Designing a minibinder for a phage minor tail protein

The surface our binder covers is mostly beta sheet, with exposed hydrophobic side chains, a glycine-rich stretch and several arginines. It belongs to a minor tail protein from unclassified Caudoviricetes, possibly just one domain of it.

Target sequence: MNNATVTTKSASELVEGDVIIVPQTNIRAEVLLFWPAMTAPETHLEVAAVGPRGGRFALRLELTEELTVLS

Starting binder, 79 residues: DILKKLFEKFDSLPEDIRERLKEKNILFLSEETPNAKELDENVKFFEDKKGQKYIAFTVKDPDKMEEYVEKVYKILEKQ

Backbone model:
Amino acid sequence: MNNATVTTKSASELVEGDVIIVPQTNIRAEVLLFWPAMTAPETHLEVAAVGPRGGRFALRLELTEELTVLS
Amino acid sequence: DILKKLFEKFDSLPEDIRERLKEKNILFLSEETPNAKELDENVKFFEDKKGQKYIAFTVKDPDKMEEYVEKVYKILEKQ
């Protein structure tokens, strides 16, 4: 099973090191860490991810959002 | 769409700037993190479970990436 590199998981299932496609983009980013969103901790997650050339951005995701994960 | 442009604008920065921002653990946020005592005017921080600290800056408009970088440099000069 070589190219099962594209899977789906909810944002609530992310772990550090996961490589995801940033929602609504084609940007590949690696998950560094995450924490409950300060403005909506019960429903949203902030995920710090690093992009292709080292830009670190926090993504704001619903916990139930389905993410494309590359392995 | 705004997040994609932010990544792309960062990727368009000169390499020496990108490396400096990486070395200083700069993280750009879509909203202000109220978790920490403000150092000076804009320093925000958070710490991962490994103890790594990040200096966080709230960003919104990709067309202002140069302004964000300048603000970051001013904060770094105070270190």
């Amino acid at each position: 099973m070589n190219n099962a590199t594209v899977t789906t998981k909810s944002a609530s299932e992310l772990v550090e090191g996961d490589v995801i496609i940033v929602p609504q983009t084609n940007i590949r980013a690696e998950v560094l860490l995450f924490w409950p969103a300060m403005t909506a901790p019960e429903t949203h997650l902030e995920v710090a991810a690093v992009g292709p050339r080292g830009g670190r951005f926090a993504l704001r995701l619903e916990l139930t959002e389905e993410l494309t994960v590359l392995s | 769409d705004i997040l994609k442009k932010l990544f792309e604008k960062f990727d368009s920065l000169p390499e020496d700037i990108r490396e400096r921002l990486k070395e200083k653990n700069i993280l750009f946020l879509s909203e202000e993190t109220p978790n920490a005592k403000e150092l000076d005017e804009n320093v925000k921080f958070f710490e991962d479970k490994k103890g790594q600290k990040y200096i966080a800056f709230t960003v919104k408009d990709p067309d202002k990436m140069e302004e964000y970088v300048e603000k970051v440099y001013k904060i770094l000069e105070k270190q």

Every structure and binding effect here is predicted by computation, not measured.

The binder lays its first helix over target Phe57 and pairs its first strand, through Phe28, with the backbone of target Arg56 and Ala58. Each candidate edits the parent sequence, meaning the best binder so far.

Problem. In the first helix, binder Phe7 touches target Val22, Ile27, Gly51, Phe57 and Leu59, while Phe10 covers target Gly54, Gly55 and Phe57. In the first strand, Leu27 meets target Ala48, Arg56 and Phe57. Would Phe7Tyr, Phe10Tyr and Leu27Ile make the binder better?

Solution. Probably, yes, and this becomes the parent sequence. Tyr7 gives up target Val22 and Leu59 but hydrogen-bonds to the backbone of target Ala49. Tyr10 keeps the old contacts, and binder Ile27 leaves target Phe57. Elsewhere, binder Tyr54 gains target Leu32, and binder Lys50 loses its salt bridge to target Glu16. The new hydrogen bond may help, but no edit can be credited alone.

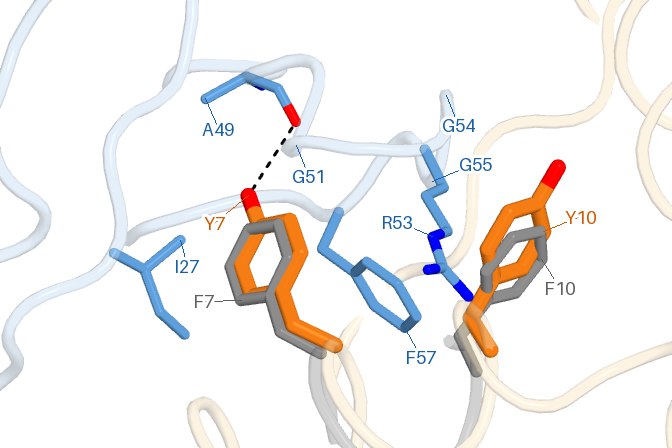
Phe7Tyr and Phe10Tyr, old side chains gray and new ones orange, with target Ala49, Gly54, Gly55 and Phe57 in blue. Dashes in these pictures mark polar contacts in a single prediction; the text counts only contacts that most of the models share.

Problem. Binder Leu3 touches target Val22, Phe57 and Leu59, Tyr10 covers the target's glycine stretch, and Leu29 meets target Trp35. Do Leu3Val, Tyr10Asp and Leu29Val weaken or strengthen the grip?

Solution. They weaken the predicted grip greatly, leaving no reliable placement. All three shrink side chains, and aspartate brings charge to a nonpolar patch, so lost packing is a plausible cause.

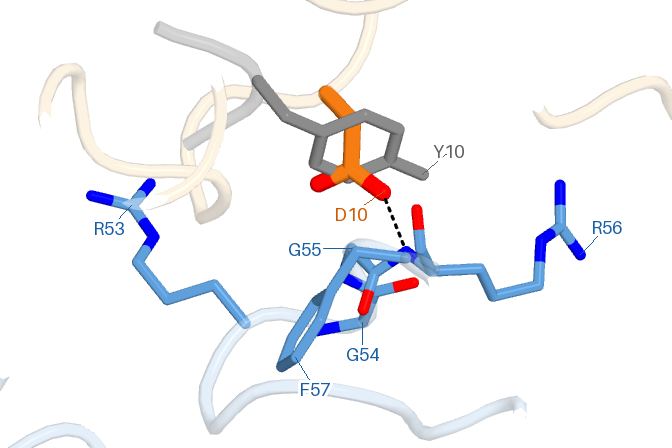
Tyr10Asp beside target Gly54, Gly55 and Phe57.

Problem. Binder Ala56, in the third strand, has no lasting contact with the target. Should we expect Ala56Gly to boost binding?

Solution. Yes, a boost is predicted, and the edit joins the parent sequence. Glycine makes no lasting contact either, so the contacts do not explain the gain.

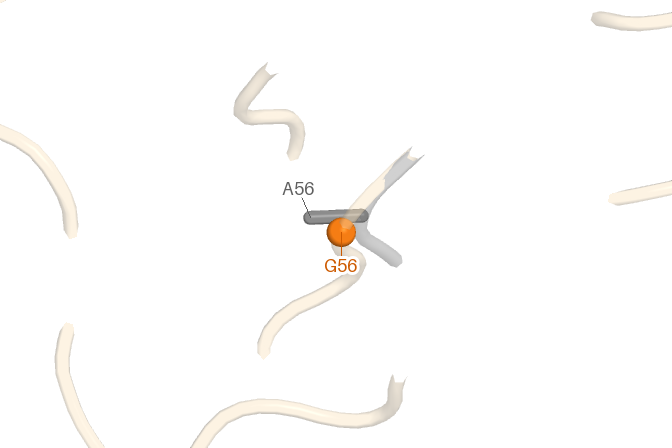
Ala56Gly, with no target residue near enough to draw.

Problem. Binder Glu31, in a loop, hydrogen-bonds to target Thr39 and forms a salt bridge with target Arg60, but lies against the like-charged target Glu46. Is Glu31Tyr bad news for binding?

Solution. Yes, very bad news in the prediction, with no settled pose. Tyrosine removes the like-charge pairing but also the salt bridge, which may matter more.

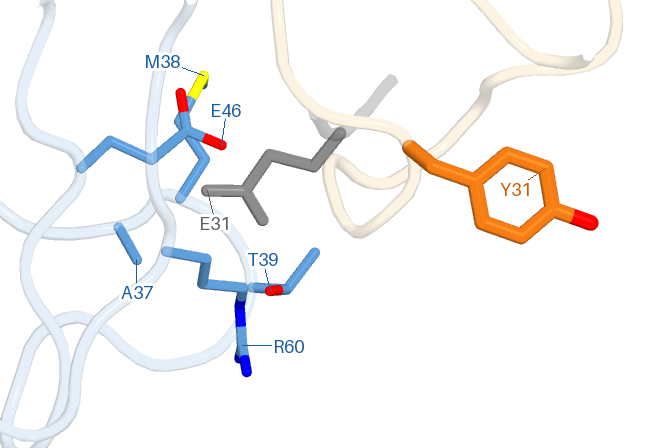
Glu31Tyr, overlaid on the parent's pose, with target Thr39, Glu46 and Arg60.

Problem. Next door, binder Ser30 only grazes target Glu46, Ala58 and Arg60. Is binding enhanced by Ser30Leu?

Solution. No, predicted binding is sharply diminished, and the binder's position becomes uncertain. Leucine may be too bulky and greasy for this charged spot.

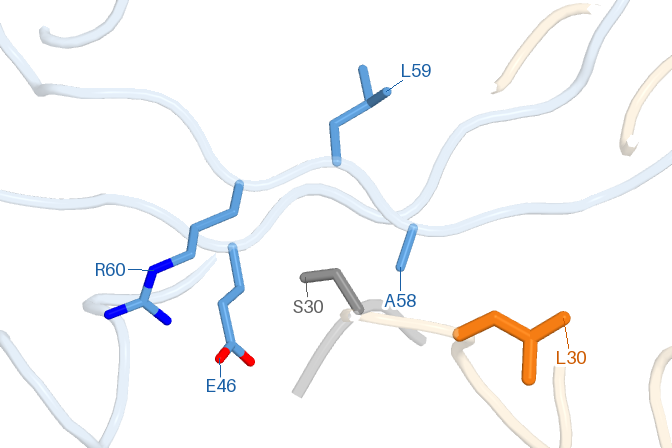
Ser30Leu near target Glu46, Ala58 and Arg60.

Problem. Binder Asp11 rests on target Arg53, while Lys22 in the second helix and Asn25 in the following loop brush target Arg56. Would Asp11Glu, Lys22Glu and Asn25Ala improve the binder?

Solution. Probably not; it looks far worse. Glu11 keeps target Arg53 and Glu22 reaches target Gly54, but the binder shifts. Its Tyr7 loses the hydrogen bond, and its Lys4 and Tyr54 leave target Thr25 and Leu32, respectively. Those losses may explain the decline.

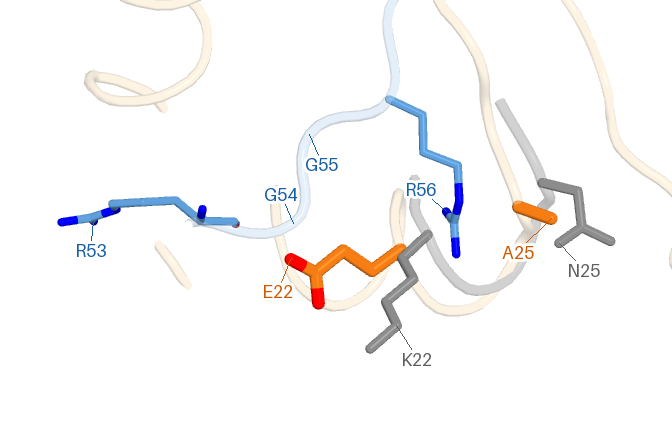
Lys22Glu and Asn25Ala near target Arg53, Gly54 and Arg56.

Problem. Binder Ile27 sits against target Ala48 and Arg56. Does Ile27Lys loosen or tighten the grip?

Solution. It loosens the modelled grip severely, and no dependable pose emerges. A positive charge beside an arginine is probably a poor substitute for hydrophobic packing.

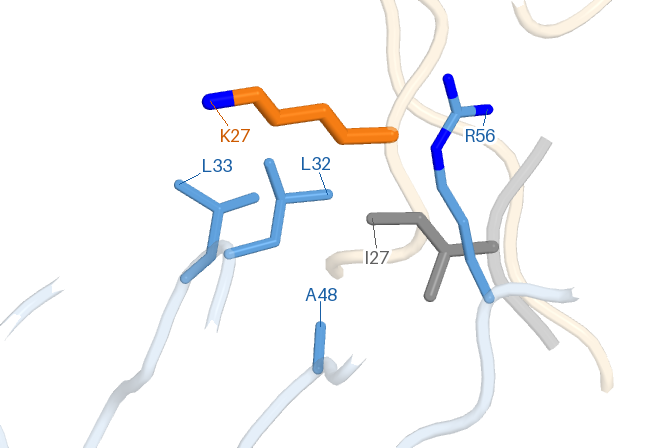
Ile27Lys, overlaid on the parent's pose, with target Ala48 and Arg56.

Problem. Binder Lys22 and Asn25 skim target Arg56, and loop residue Thr33 skims target Met38. Should we expect a boost from Lys22Glu, Asn25Ala and Thr33Ala?

Solution. No, expect a steep decline, with no clear docking position. Both candidates carrying Lys22Glu and Asn25Ala fare badly, which casts suspicion on the pair without isolating it.

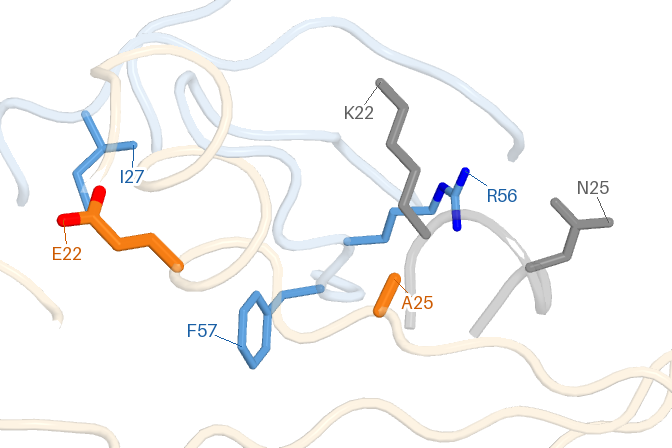
Lys22Glu and Asn25Ala, overlaid on the parent's pose, with target Arg56 and Phe57.

Problem. Binder Ile26, in the first strand, hardly reaches target Arg56. Is Ile26Ser bad news?

Solution. Yes, the prediction is far worse and gives no trustworthy pose. So faint a contact cannot explain this; perhaps isoleucine supports the binder's own fold.

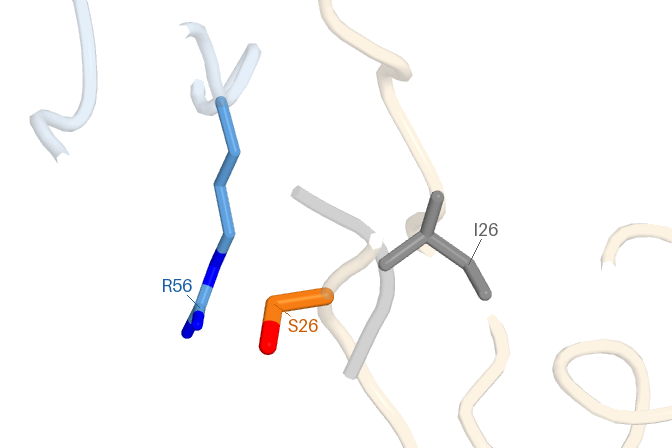
Ile26Ser beside target Arg56.

Problem. Binder Leu3 nestles against target Val22, Phe57 and Leu59. Does Leu3Ile enhance binding?

Solution. No, computed binding is much diminished. The pose moves, Ile3 holds no steady contact, and binder Glu31 loses its salt bridge. The side chains are isomers, so shape is the likely issue: isoleucine branches nearer the backbone and suits a helix less well.

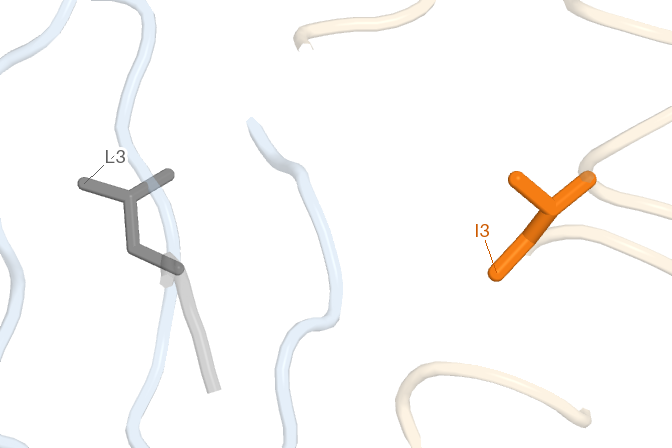
Leu3Ile, with the old binder overlaid on the new pose and no target residue near enough to draw.

Problem. Binder Tyr7 bonds to target Ala49 and, in this parent sequence, touches target Val22, Ile27, Gly51 and Phe57. Binder Asp11 and Arg18 meet target Arg53. Would Tyr7Phe, Asp11Glu and Arg18Tyr make a better binder?

Solution. Probably not; it looks much worse and cannot be placed reliably. Phenylalanine lacks the bonding hydroxyl, but the starting binder docks with Phe7, so the other edits may share the blame.

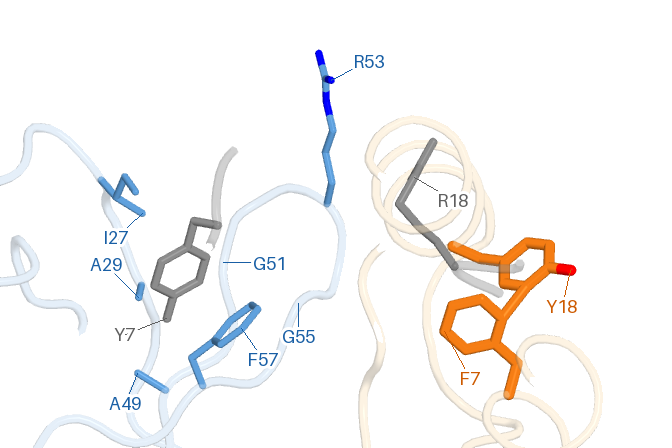
Tyr7Phe and Arg18Tyr, overlaid on the parent's pose, with target Ala49, Arg53 and Phe57.

Problem. Binder Thr33 makes only glancing contact with target Met38. Does Thr33Phe weaken or strengthen the hold?

Solution. It weakens the predicted hold greatly. Phe33 reaches target Trp35, but the binder moves and its Glu31 loses the salt bridge to target Arg60. The new contact seems to cost more than it earns.

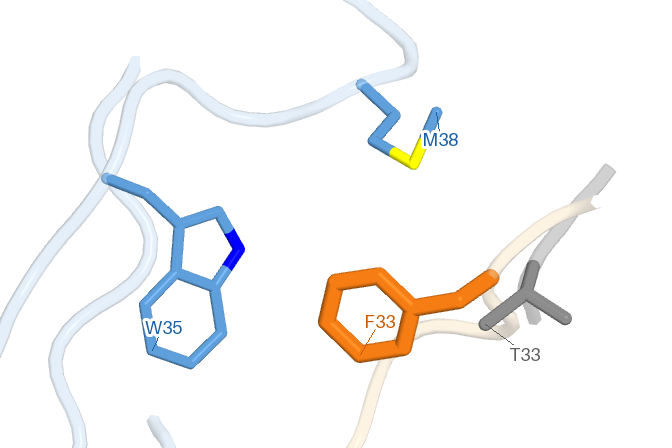
Thr33Phe with target Trp35 and Met38.

Problem. Binder Leu3 touches target Val22, Phe57 and Leu59, binder Ile27 meets target Ala48 and Arg56, and Phe46, in the second strand, meets target Trp35. Should Leu3Phe, Ile27Val and Phe46Leu boost binding?

Solution. No, expect a large decline. Phe3 loses target Val22, Val27 trades target Ala48 for Phe57, and Leu46 stays on target Trp35. All remain hydrophobic, which suggests that exact fit matters.

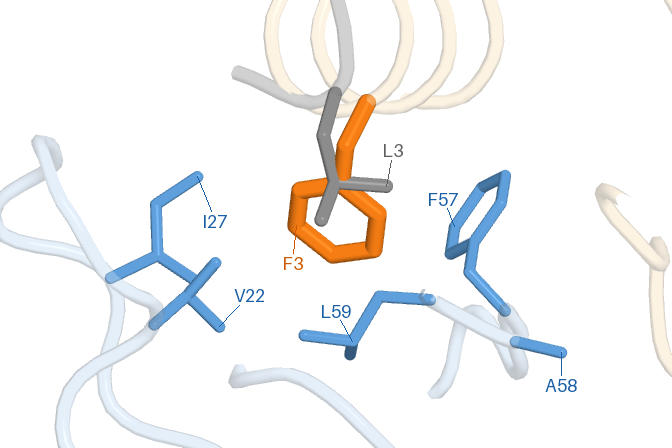
Leu3Phe with target Val22, Phe57 and Leu59.

Problem. Binder Ser30 grazes target Glu46, Ala58 and Arg60, Phe46 meets target Trp35, and Tyr54, in the third strand, covers target Leu32 and Leu33. Are Ser30Ala, Phe46Tyr and Tyr54Gln bad news?

Solution. Yes, predicted binding falls heavily, with no convincing pose. Added polarity against hydrophobic target residues may be responsible.

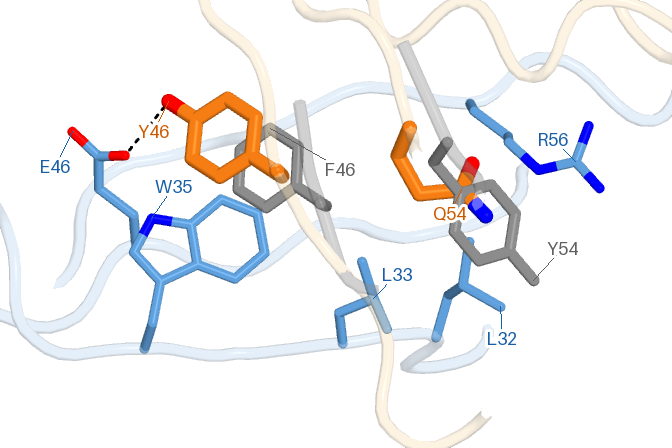
Tyr54Gln and Phe46Tyr with target Leu32, Leu33 and Trp35.

Problem. Binder Asp11 touches target Arg53, Glu31 holds target Thr39 and Arg60, and Tyr54 covers target Leu32 and Leu33. Is binding enhanced by Asp11Val, Glu31Tyr and Tyr54Val?

Solution. No, it is greatly diminished in the model, and the placement is unresolved. Glu31Tyr does that alone, and the valines do not rescue it.

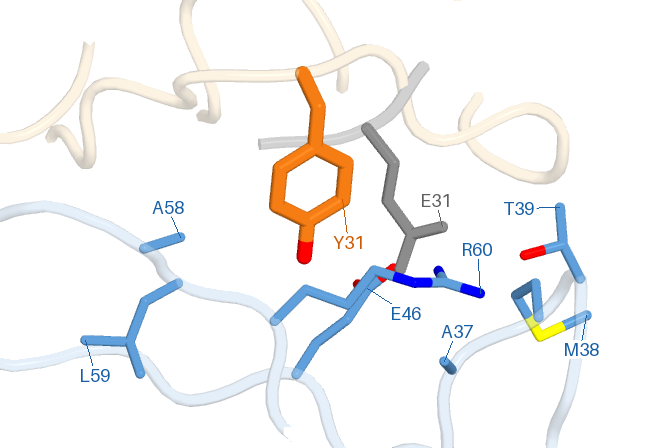
Glu31Tyr with target Thr39, Glu46 and Arg60.

Problem. Binder Tyr7 lies among target Val22, Ile27, Gly51 and Phe57, bonded to target Ala49. Would Tyr7Ala improve the binder?

Solution. Probably not; it looks far worse, and no firm pose appears. A methyl group can replace neither ring nor hydroxyl, so the helix presumably loses an anchor.

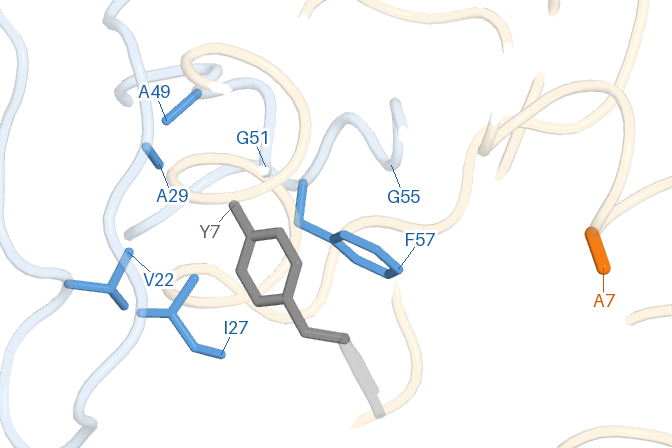
Tyr7Ala, overlaid on the parent's pose, with target Val22, Ile27, Ala49 and Phe57.

Problem. Binder Glu31 pairs with target Arg60, Pro34 rests on target Met38, and Met65, in the third helix, touches target Phe57. Do Glu31Arg, Pro34Ile and Met65Gln weaken or strengthen the grip?

Solution. They weaken the computed grip drastically, leaving the pose in doubt. Arg31 would probably repel target Arg60, though the other edits may contribute.

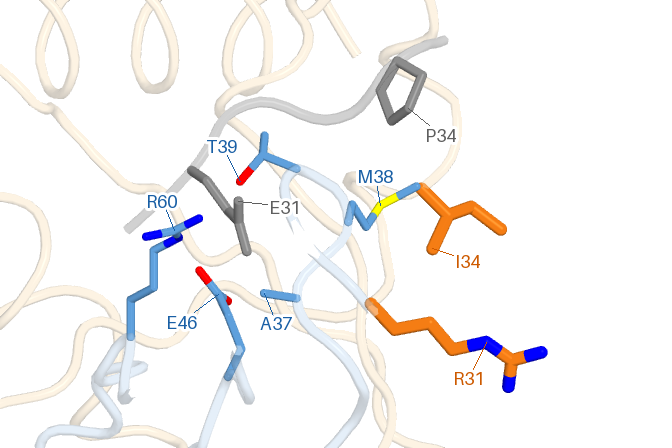
Glu31Arg and Pro34Ile, overlaid on the parent's pose, with target Met38, Glu46 and Arg60.

Problem. Binder Glu31 links target Thr39 and Arg60 while sitting beside target Glu46. Should we expect Glu31Asn to boost binding?

Solution. No, expect a sharp drop, without a credible pose. Asparagine can hydrogen-bond but is shorter and neutral, so glutamate's charge, reach or both appear important.

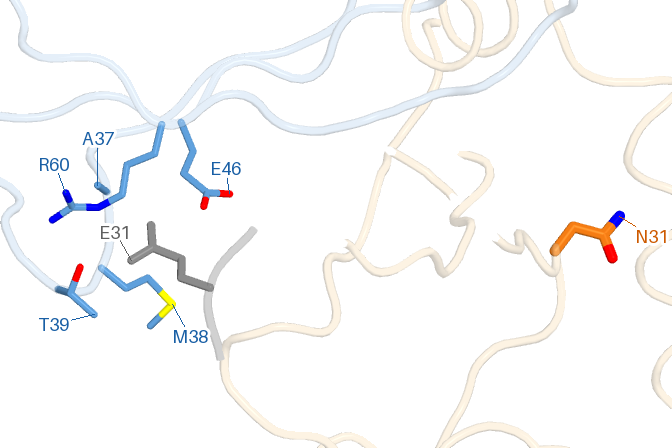
Glu31Asn, overlaid on the parent's pose, with target Thr39, Glu46 and Arg60.

The best design is the third candidate, carrying Phe7Tyr, Phe10Tyr, Leu27Ile and Ala56Gly. It is predicted to bind far better than the start, with a confidently modelled interface.

Final sequence: DILKKLYEKYDSLPEDIRERLKEKNIIFLSEETPNAKELDENVKFFEDKKGQKYIGFTVKDPDKMEEYVEKVYKILEKQ

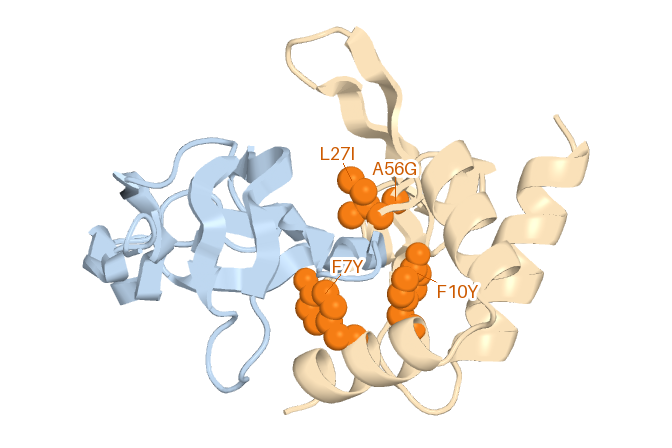
The final complex, target pale blue and binder pale orange, with side chains that differ from the start as orange spheres.

What, then, does this target want? The predictions favor hydrophobic cover around target Phe57, with binder leucine at 3, tyrosine at 7 reaching the backbone of target Ala49, and an aromatic ring at 10 over the target's glycines. Binder Leu6, Val59 and Met65 complete that cover. Alongside, they favor backbone pairing through binder Phe28, isoleucine at 27, and binder Leu29, Phe46 and Tyr54 on the patch formed by target Leu32, Leu33 and Trp35. At the polar edge, they favor glutamate at binder position 31, facing target Thr39 and Arg60.

The predictions argue against replacing that glutamate, adding bulk at binder positions 30 or 33, putting lysine at 27, or reshaping Leu3. They also favor keeping binder Ile26 and Gly56, although these have little or no contact with the target.